# Binder variants against a death-on-curing family toxin

This site posed a problem of mixed chemistry: a binder had to cover hydrophobic side chains on the target's helices while accommodating the charged and polar groups beside them. The target was a death-on-curing family toxin from a type II toxin-antitoxin system of Actinomycetota, possibly a single domain of it. The binder was a helical miniprotein of 77 residues.

Target sequence: MIKLNVRDVLSLYKIVCSATGGISEIRDIGALESAIYHSYASFEGKDLYETIEEKASRHAYGIIRNHPFLDGNKRTGLFVMLVFLELNGIELKFSQSELVALGTNIAKGTVDSRHIEKWIIRHKEKK

Starting binder: MERKILRAVVRQAKREVPDFPKDIQEVVKKVIEMVEKDKKEAKRLAKELLKKIKEGGIDPNIAFLVAHFAVYTIHHQ

A model of the two together, with the target as the first chain:
Amino acid sequence: MIKLNVRDVLSLYKIVCSATGGISEIRDIGALESAIYHSYASFEGKDLYETIEEKASRHAYGIIRNHPFLDGNKRTGLFVMLVFLELNGIELKFSQSELVALGTNIAKGTVDSRHIEKWIIRHKEKK
Amino acid sequence: MERKILRAVVRQAKREVPDFPKDIQEVVKKVIEMVEKDKKEAKRLAKELLKKIKEGGIDPNIAFLVAHFAVYTIHHQ
């Protein structure tokens, strides 16, 4: 499994900001570290989030909900999730409107990590 | 890690390309072709791609992954 560390996520964040012209400023680095570490958390030697899809869901959820950046939290959380999935061999197909709705619903608090996981599974490109 | 991320971003962009206007599709395909052949030309084309996205008034939701691919190419090639 290919993991993303804090530095990798910050590089992706800078890309998001450069592409959209948003403010590239960290609000709370501890909130970012917490979101990333939680995605790989274990209990009694077992991962809390076992599958690639579960871990990907936690990256998006944690980044968006913890709000570590001044701007671009939704886009960064979604981009990190998609890059993580791709690095680990999971290809998705979706409309851009579906992706935006997912990000908005996570930010509103109407969608949790389990819903994101189901969304990922529904949008898998078959092999 | 940077090369792996580049490959991931390229694969994502390829899946998004069919949803764009034809002129943007052509530039994306050229950037992808040049990424490994001619780093200088890939950067030039990626700057052109980003300019077209911004000038075209393209919905950020439509341009999400393609815009990220263009920015990545500019800064990591």

All structures and outcomes here came from prediction, and none from measurement. Every mutation was in the binder, and each mutant was compared with the baseline, the best design up to that point.

## 1. Ala8→Leu and Ile62→Thr

Ala8, in helix 1, lay against target Glu86 and Leu87, while Ile62, in helix 4, grazed target Gln96. The predicted binding call for the pair was a large loss. No reliable pose emerged. Leucine may have crowded a tight space, though neither mutation was tested alone.

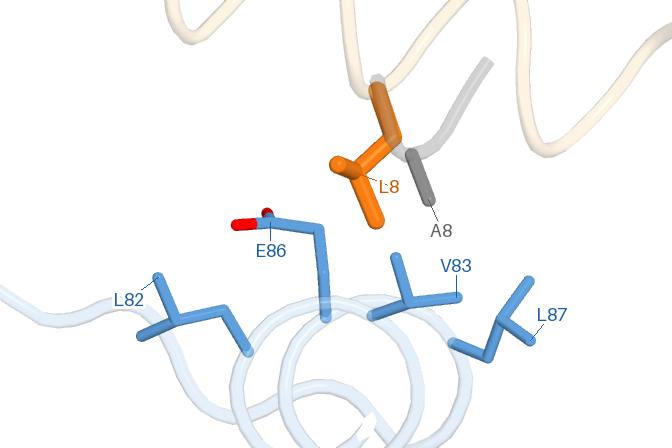
Ala8→Leu near target Glu86 and Leu87, with the old side chain gray, the new one orange and target residues blue. Here and below, any dashes link polar atoms that lie close in one sampled model; the text follows the consensus of the predictions, so the two can differ.

## 2. Arg11→Ile and Ala67→Trp

Arg11, in helix 1, formed a salt bridge and a hydrogen bond with target Glu86, and Ala67, in helix 4, brushed target Ala19. Given these mutations, the binder was expected to bind far worse. It could not be placed with confidence, perhaps because of the lost charge pair or the tryptophan's bulk.

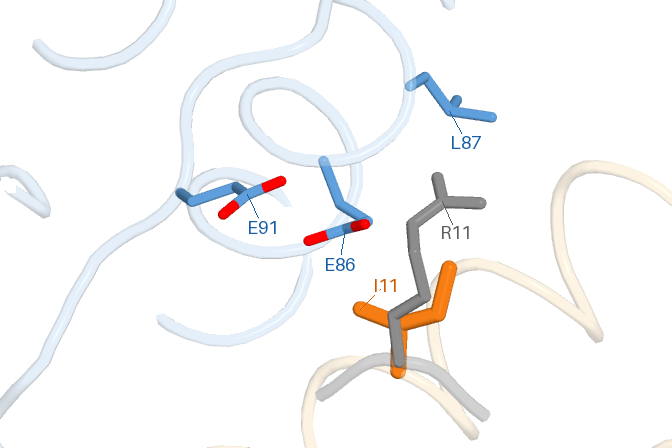
Arg11→Ile beside target Glu86, Leu87 and Glu91.

## 3. Pro60→Gln and His68→Tyr

In helix 4, Pro60 just reached target Arg75, and His68 rested on target Ile15, Val16 and Phe79. Versus the baseline, this mutant was predicted to bind more weakly. Its pose was uncertain, so contacts could not explain the loss.

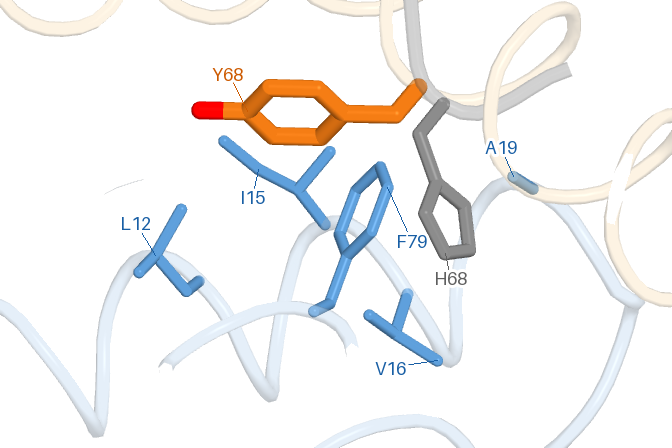
His68→Tyr among target Ile15, Val16 and Phe79.

## 4. Val10→Ala and Gln12→Met

In helix 1, Val10 had no lasting target contact, whereas Gln12 touched target Leu82 and Glu86 and hydrogen-bonded to the Leu82 backbone. When the pair was modeled, the complex was greatly stabilized, and this mutant became the baseline. Met12 lost the hydrogen bond but added target Val83 to its packing, while Ala10 stayed out of contact. A flexible, nonpolar chain probably suited this patch, although the two effects were not separated.

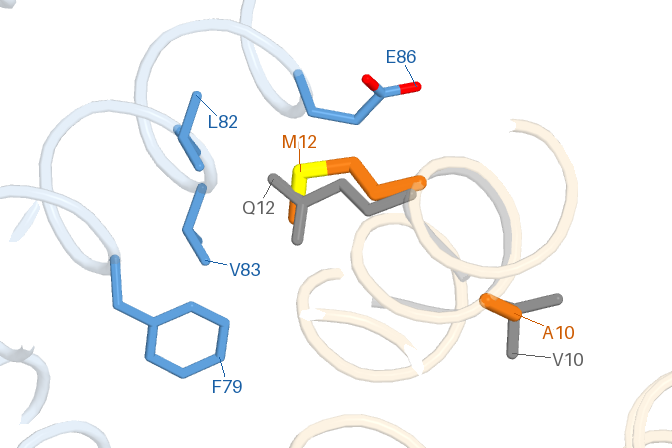
Gln12→Met and Val10→Ala with target Leu82, Val83 and Glu86.

## 5. Ile5→Glu and Ile62→Leu

Ile5, in helix 1, covered target Val83, and Ile62 now leaned on target Gln96. With these mutations, the binder ended up with much weaker predicted binding. No dependable pose was found. A charge facing hydrophobic Val83 was a plausible cause.

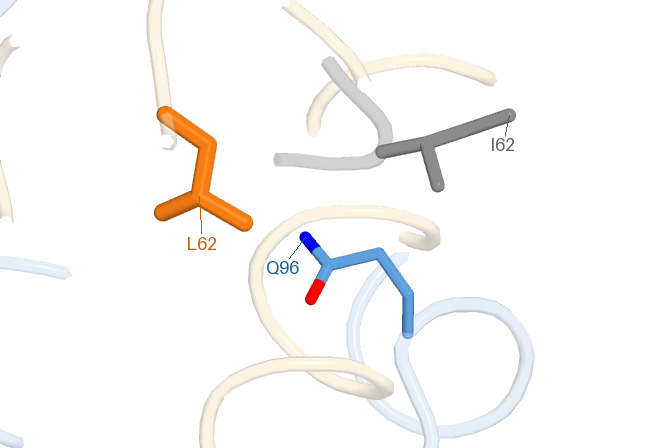
Ile62→Leu near target Gln96, with the mutant laid onto the earlier pose.

## 6. Val9→Trp

Val9, in helix 1, sat against target Phe79. Tryptophan appeared highly detrimental to predicted binding. It kept that contact and reached target Leu12 and Ile15, but binder Asn61 and Ile62 lost touch with target Gln96. The large ring may have disturbed the seating of helix 4.

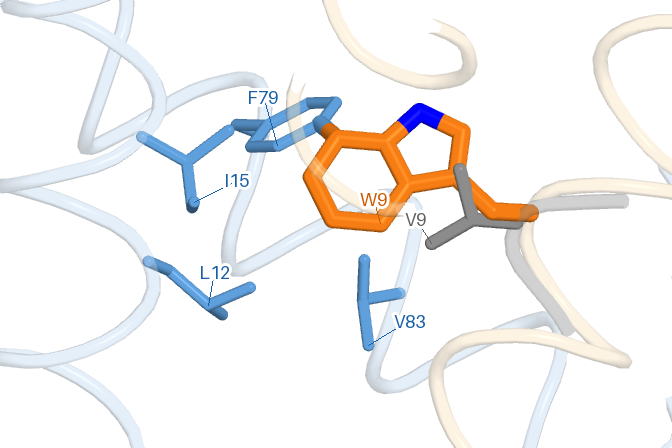
Val9→Trp among target Leu12, Ile15 and Phe79.

## 7. Ala8→Arg and Val71→His

Ala8 adjoined target Glu86 and Leu87, and Val71, in helix 4, met target Ile15, Ser18 and Ala19. The computed verdict on binding was a heavy loss. The model gave no trustworthy arrangement. Either site may have been too snug for a larger, polar residue.

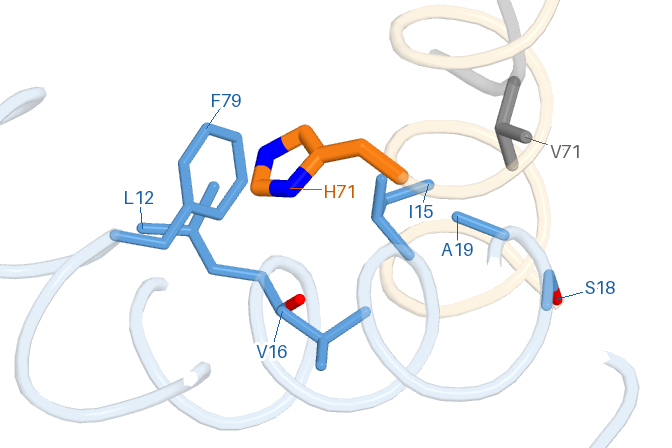
Val71→His near target Ile15, Ser18 and Ala19, overlaid on the earlier pose.

## 8. Arg15→His and His76→Asn

Arg15, in helix 1, formed salt bridges with target Glu86 and Glu91 and hydrogen bonds with target Leu92 and Lys93. His76, in the binder's tail, skimmed target Ser11 and Ile15. With both replaced, the binder was expected to bind much less well. His15 retained only target Glu91, and Asn76 hardly touched the target. Histidine was probably too short and too weakly charged to sustain arginine's network.

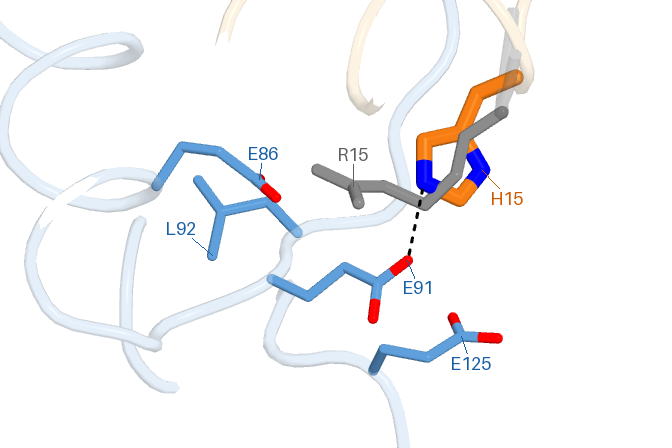
Arg15→His with target Glu86, Glu91 and Leu92.

## 9. Ile5→Arg

Ile5 made nonpolar contact with target Val83. Compared with the baseline, the arginine mutant was predicted to bind far more weakly. Its placement was unresolved. Together with mutant 5, this suggested that neither charge suited the position.

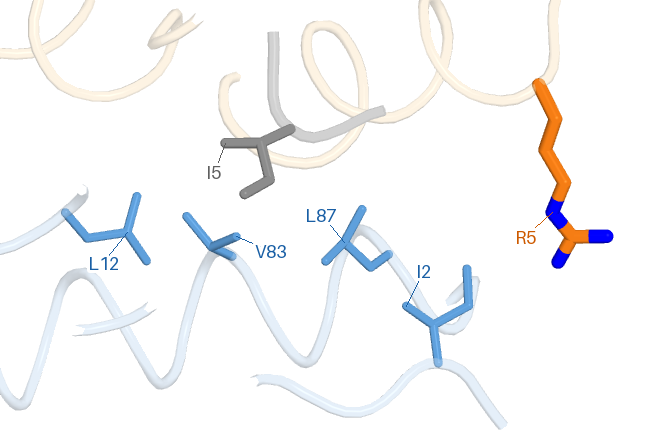
Ile5→Arg near target Val83 and Leu87, superimposed on the earlier pose.

## 10. Arg15→Met and Phe64→Met

Arg15 bridged target Glu86 and Glu91, and Phe64, in helix 4, pressed on target Arg75, Phe79 and Leu99. When both methionines were modeled, the complex was about as stable as before, and the baseline stood. Met15 lay along target Lys93 and Phe94, Met64 kept target Arg75 and Leu99, and binder Asp19 gained a hydrogen bond to target Gln96. The new contacts may have offset the lost salt bridges.

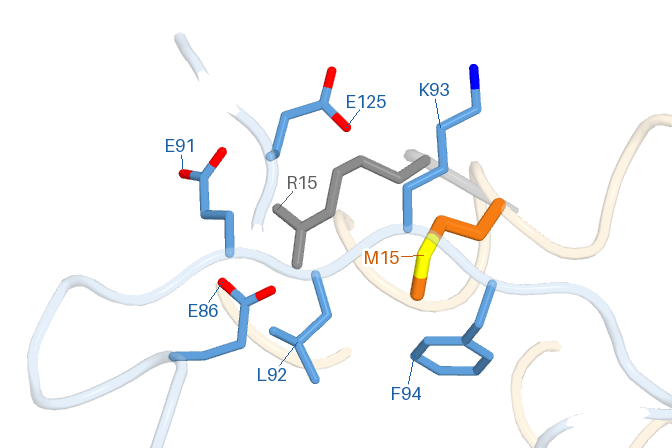
Arg15→Met with target Glu86, Glu91, Lys93 and Phe94.

## 11. Lys4→Arg

Lys4, in helix 1, lightly touched target Ile2 and Leu87. As for arginine here, predicted binding ended up about the same, and it was not kept. Arg4 settled against target Ile2, but this peripheral contact seemed to add little.

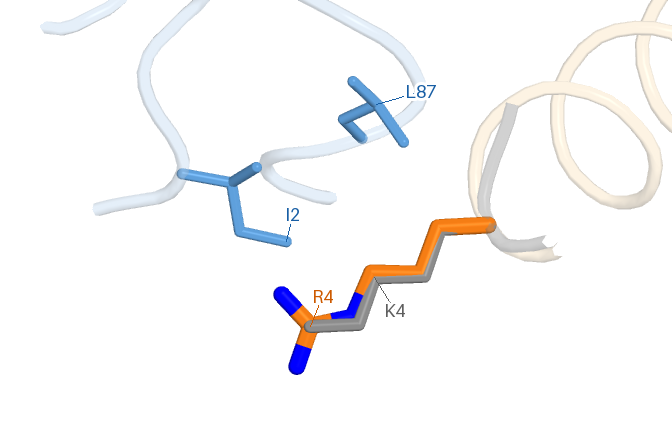
Lys4→Arg beside target Ile2 and Leu87.

## 12. Ile62→Tyr

Ile62 rested against target Gln96. Tyrosine appeared inconsequential for predicted binding and was not carried forward. It only grazed Gln96, which now hydrogen-bonded to binder Glu16 instead of Asn61. Close packing at position 62 was apparently dispensable.

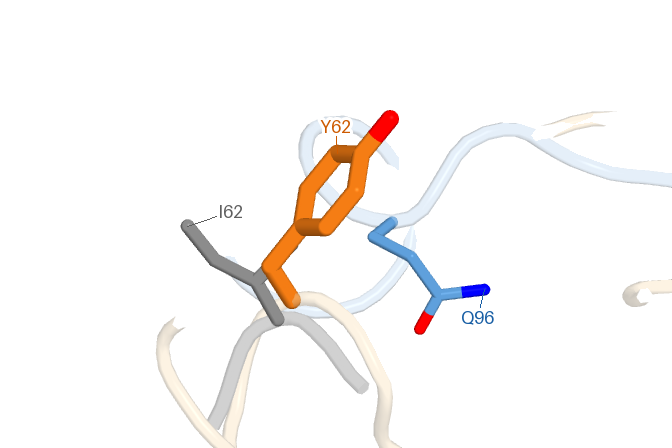
Ile62→Tyr beside target Gln96.

## 13. Asn61→Asp and Ile62→Ala

Both helix 4 residues met target Gln96, Asn61 through a backbone hydrogen bond. The predicted call was a large loss of binding. Asp61 gained a salt bridge to target Lys74, and Ala62 still touched Gln96. However, binder Ile5 left target Val83, and binder Arg15 lost its hydrogen bonds to target Leu92 and Lys93. The new charge pair may have shifted the binder at the expense of helix 1.

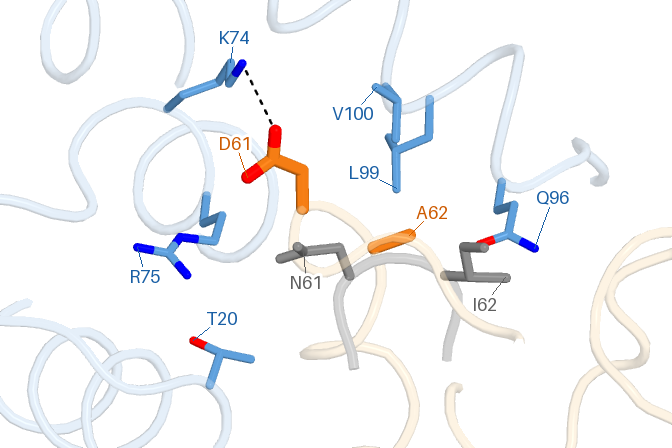
Asn61→Asp and Ile62→Ala with target Lys74, Arg75, Gln96 and Val100.

## 14. Met12→Trp

Met12 nestled among target Leu82, Val83 and Glu86. Given tryptophan, the binder was expected to bind far worse. Trp12 contacted target Phe79 and Leu82, while binder Ala8 and Arg11 lost packing against target Leu87 and Glu86, respectively. The rigid ring probably displaced helix 1.

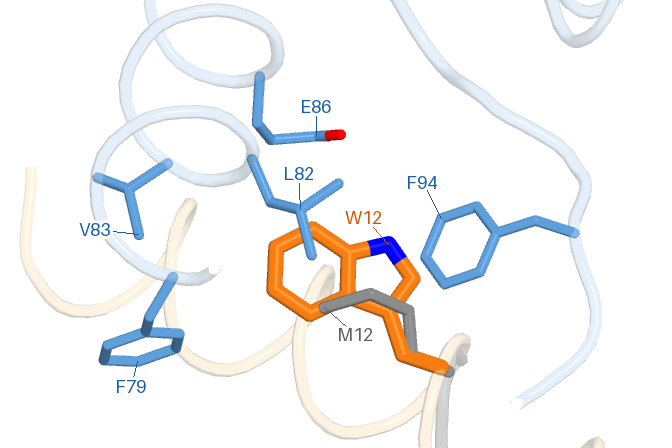
Met12→Trp near target Phe79, Leu82 and Val83, with the old binder laid onto the new pose.

## 15. Met1→Thr

Met1, at the binder's N terminus, lay on target Ile2. Set against the baseline, the mutant bound more weakly in the prediction. Thr1 merely brushed target Asp8 and was probably too short to preserve the hydrophobic contact.

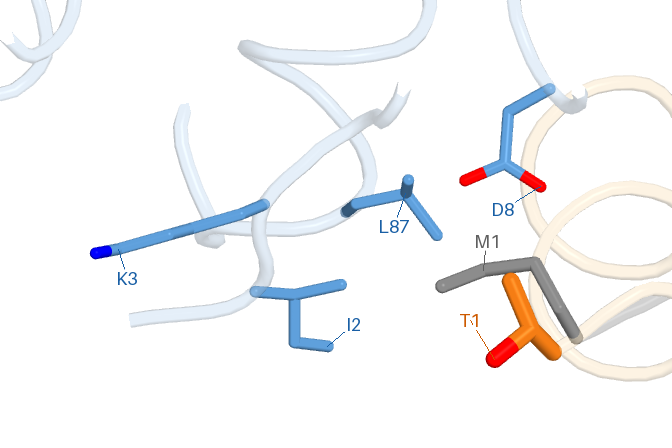
Met1→Thr near target Ile2 and Asp8.

## 16. Lys39→Met

Lys39, in helix 3, made no consistent contact with the target. When methionine was modeled, the complex was stabilized, and the mutation joined the baseline. Met39 also stayed off the target. Elsewhere, binder Glu16 replaced Asn61 in hydrogen bonding to target Gln96, and binder Leu65 traded target Phe79 for Phe94. These shifts did not clearly explain the gain.

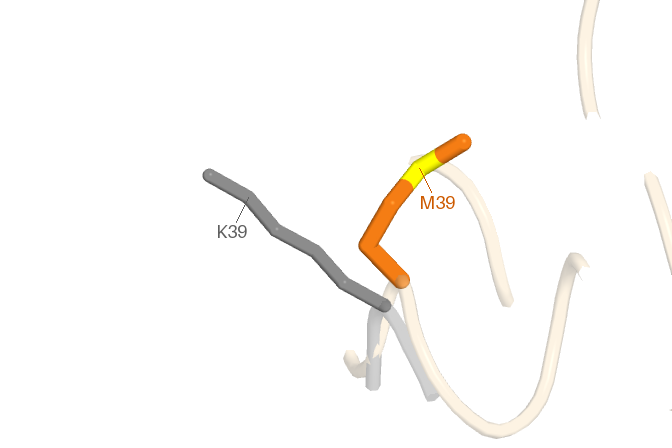
Lys39→Met, with no target residue close enough to draw.

## 17. Met12→Tyr and Ile62→Leu

Met12 contacted target Leu82, Val83 and Glu86, and Ile62 met target Gln96. With this pair, the binder ended up binding much worse in the model. Tyr12 hydrogen-bonded to the target's Leu82 backbone and reached Phe94 but lost Val83, while Leu62 scarcely reached Gln96. Glutamine and tryptophan at position 12 had also missed Val83, suggesting that this contact mattered.

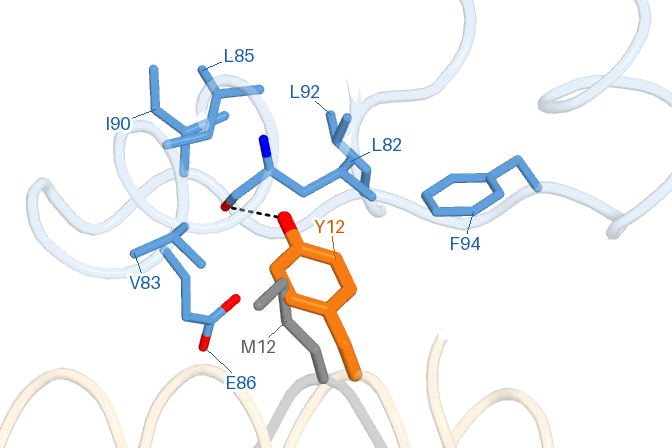
Met12→Tyr among target Leu82, Val83, Glu86 and Phe94.

## 18. Asp19→Lys and His68→Asn

Asp19, in helix 1, formed a salt bridge with target Lys93, and His68 now touched target Val16, Ala19 and Phe79. The pair appeared beneficial to predicted binding and entered the baseline. Lys19 hydrogen-bonded to the backbone of target Phe94, and Asn68 fitted against target Ile15 and Phe79. The new bond, the smaller residue at 68, or both could have helped.

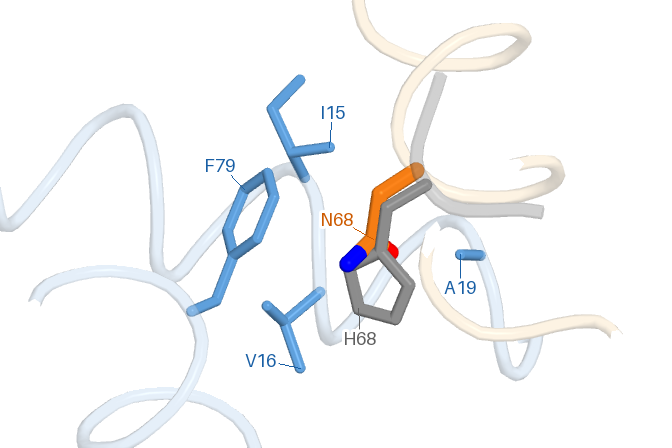
His68→Asn with target Ile15, Val16, Ala19 and Phe79.

## 19. Phe64→Leu

Phe64 spanned target Arg75, Phe79 and Leu99. The computed binding call for leucine was a loss. Leu64 kept only a glancing contact with Leu99, and binder Asn61 lost a hydrogen bond to target Arg75. Leucine probably lacked the reach of phenylalanine or methionine.

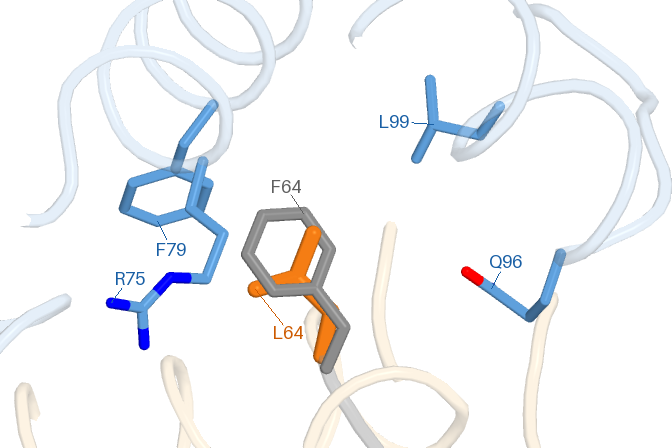
Phe64→Leu among target Arg75, Phe79 and Leu99.

## What the target wanted from a binder

The best design was mutant 18, carrying Val10→Ala, Gln12→Met, Asp19→Lys, Lys39→Met and His68→Asn. Its interface was modeled with confidence, and its predicted binding far exceeded that of the starting binder.

Final binder: MERKILRAVARMAKREVPKFPKDIQEVVKKVIEMVEKDMKEAKRLAKELLKKIKEGGIDPNIAFLVANFAVYTIHHQ

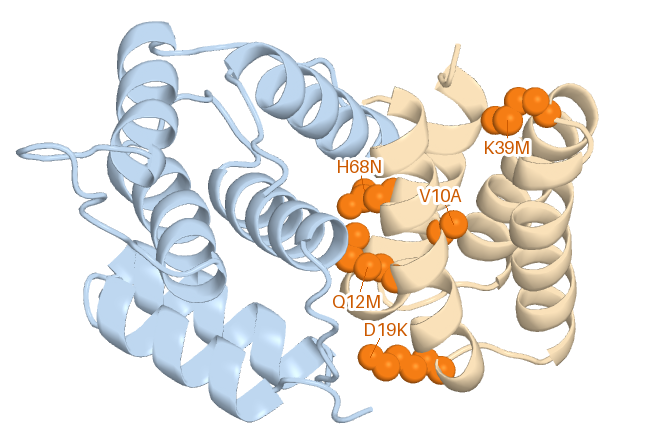
The final complex, with the target pale blue, the binder pale orange and side chains that differ from the start as orange spheres.

The predictions favored closely fitted nonpolar side chains on binder helix 1, facing target Phe79, Leu82, Val83 and Leu87: isoleucine at 5, small residues at 8 and 9, and flexible methionine at 12. Around them, binder Arg11 and Arg15 paired with the target's glutamates, Glu16 and Lys19 supplied hydrogen bonds, and Met1 covered target Ile2. On helix 4, the favored design had neutral Asn61, a long hydrophobic residue at 64 and Leu65 beside it, with Asn68, Val71 and Tyr72 gathered around target Ile15.

The predictions argued against charge at binder position 5, large rings at 9 or 12, and shorter side chains at 1 or 64. Bulk at 8, isoleucine at 11, histidine at 15 or 71, aspartate at 61 and tyrosine at 68 were also suspect, though each was seen only in a double mutant.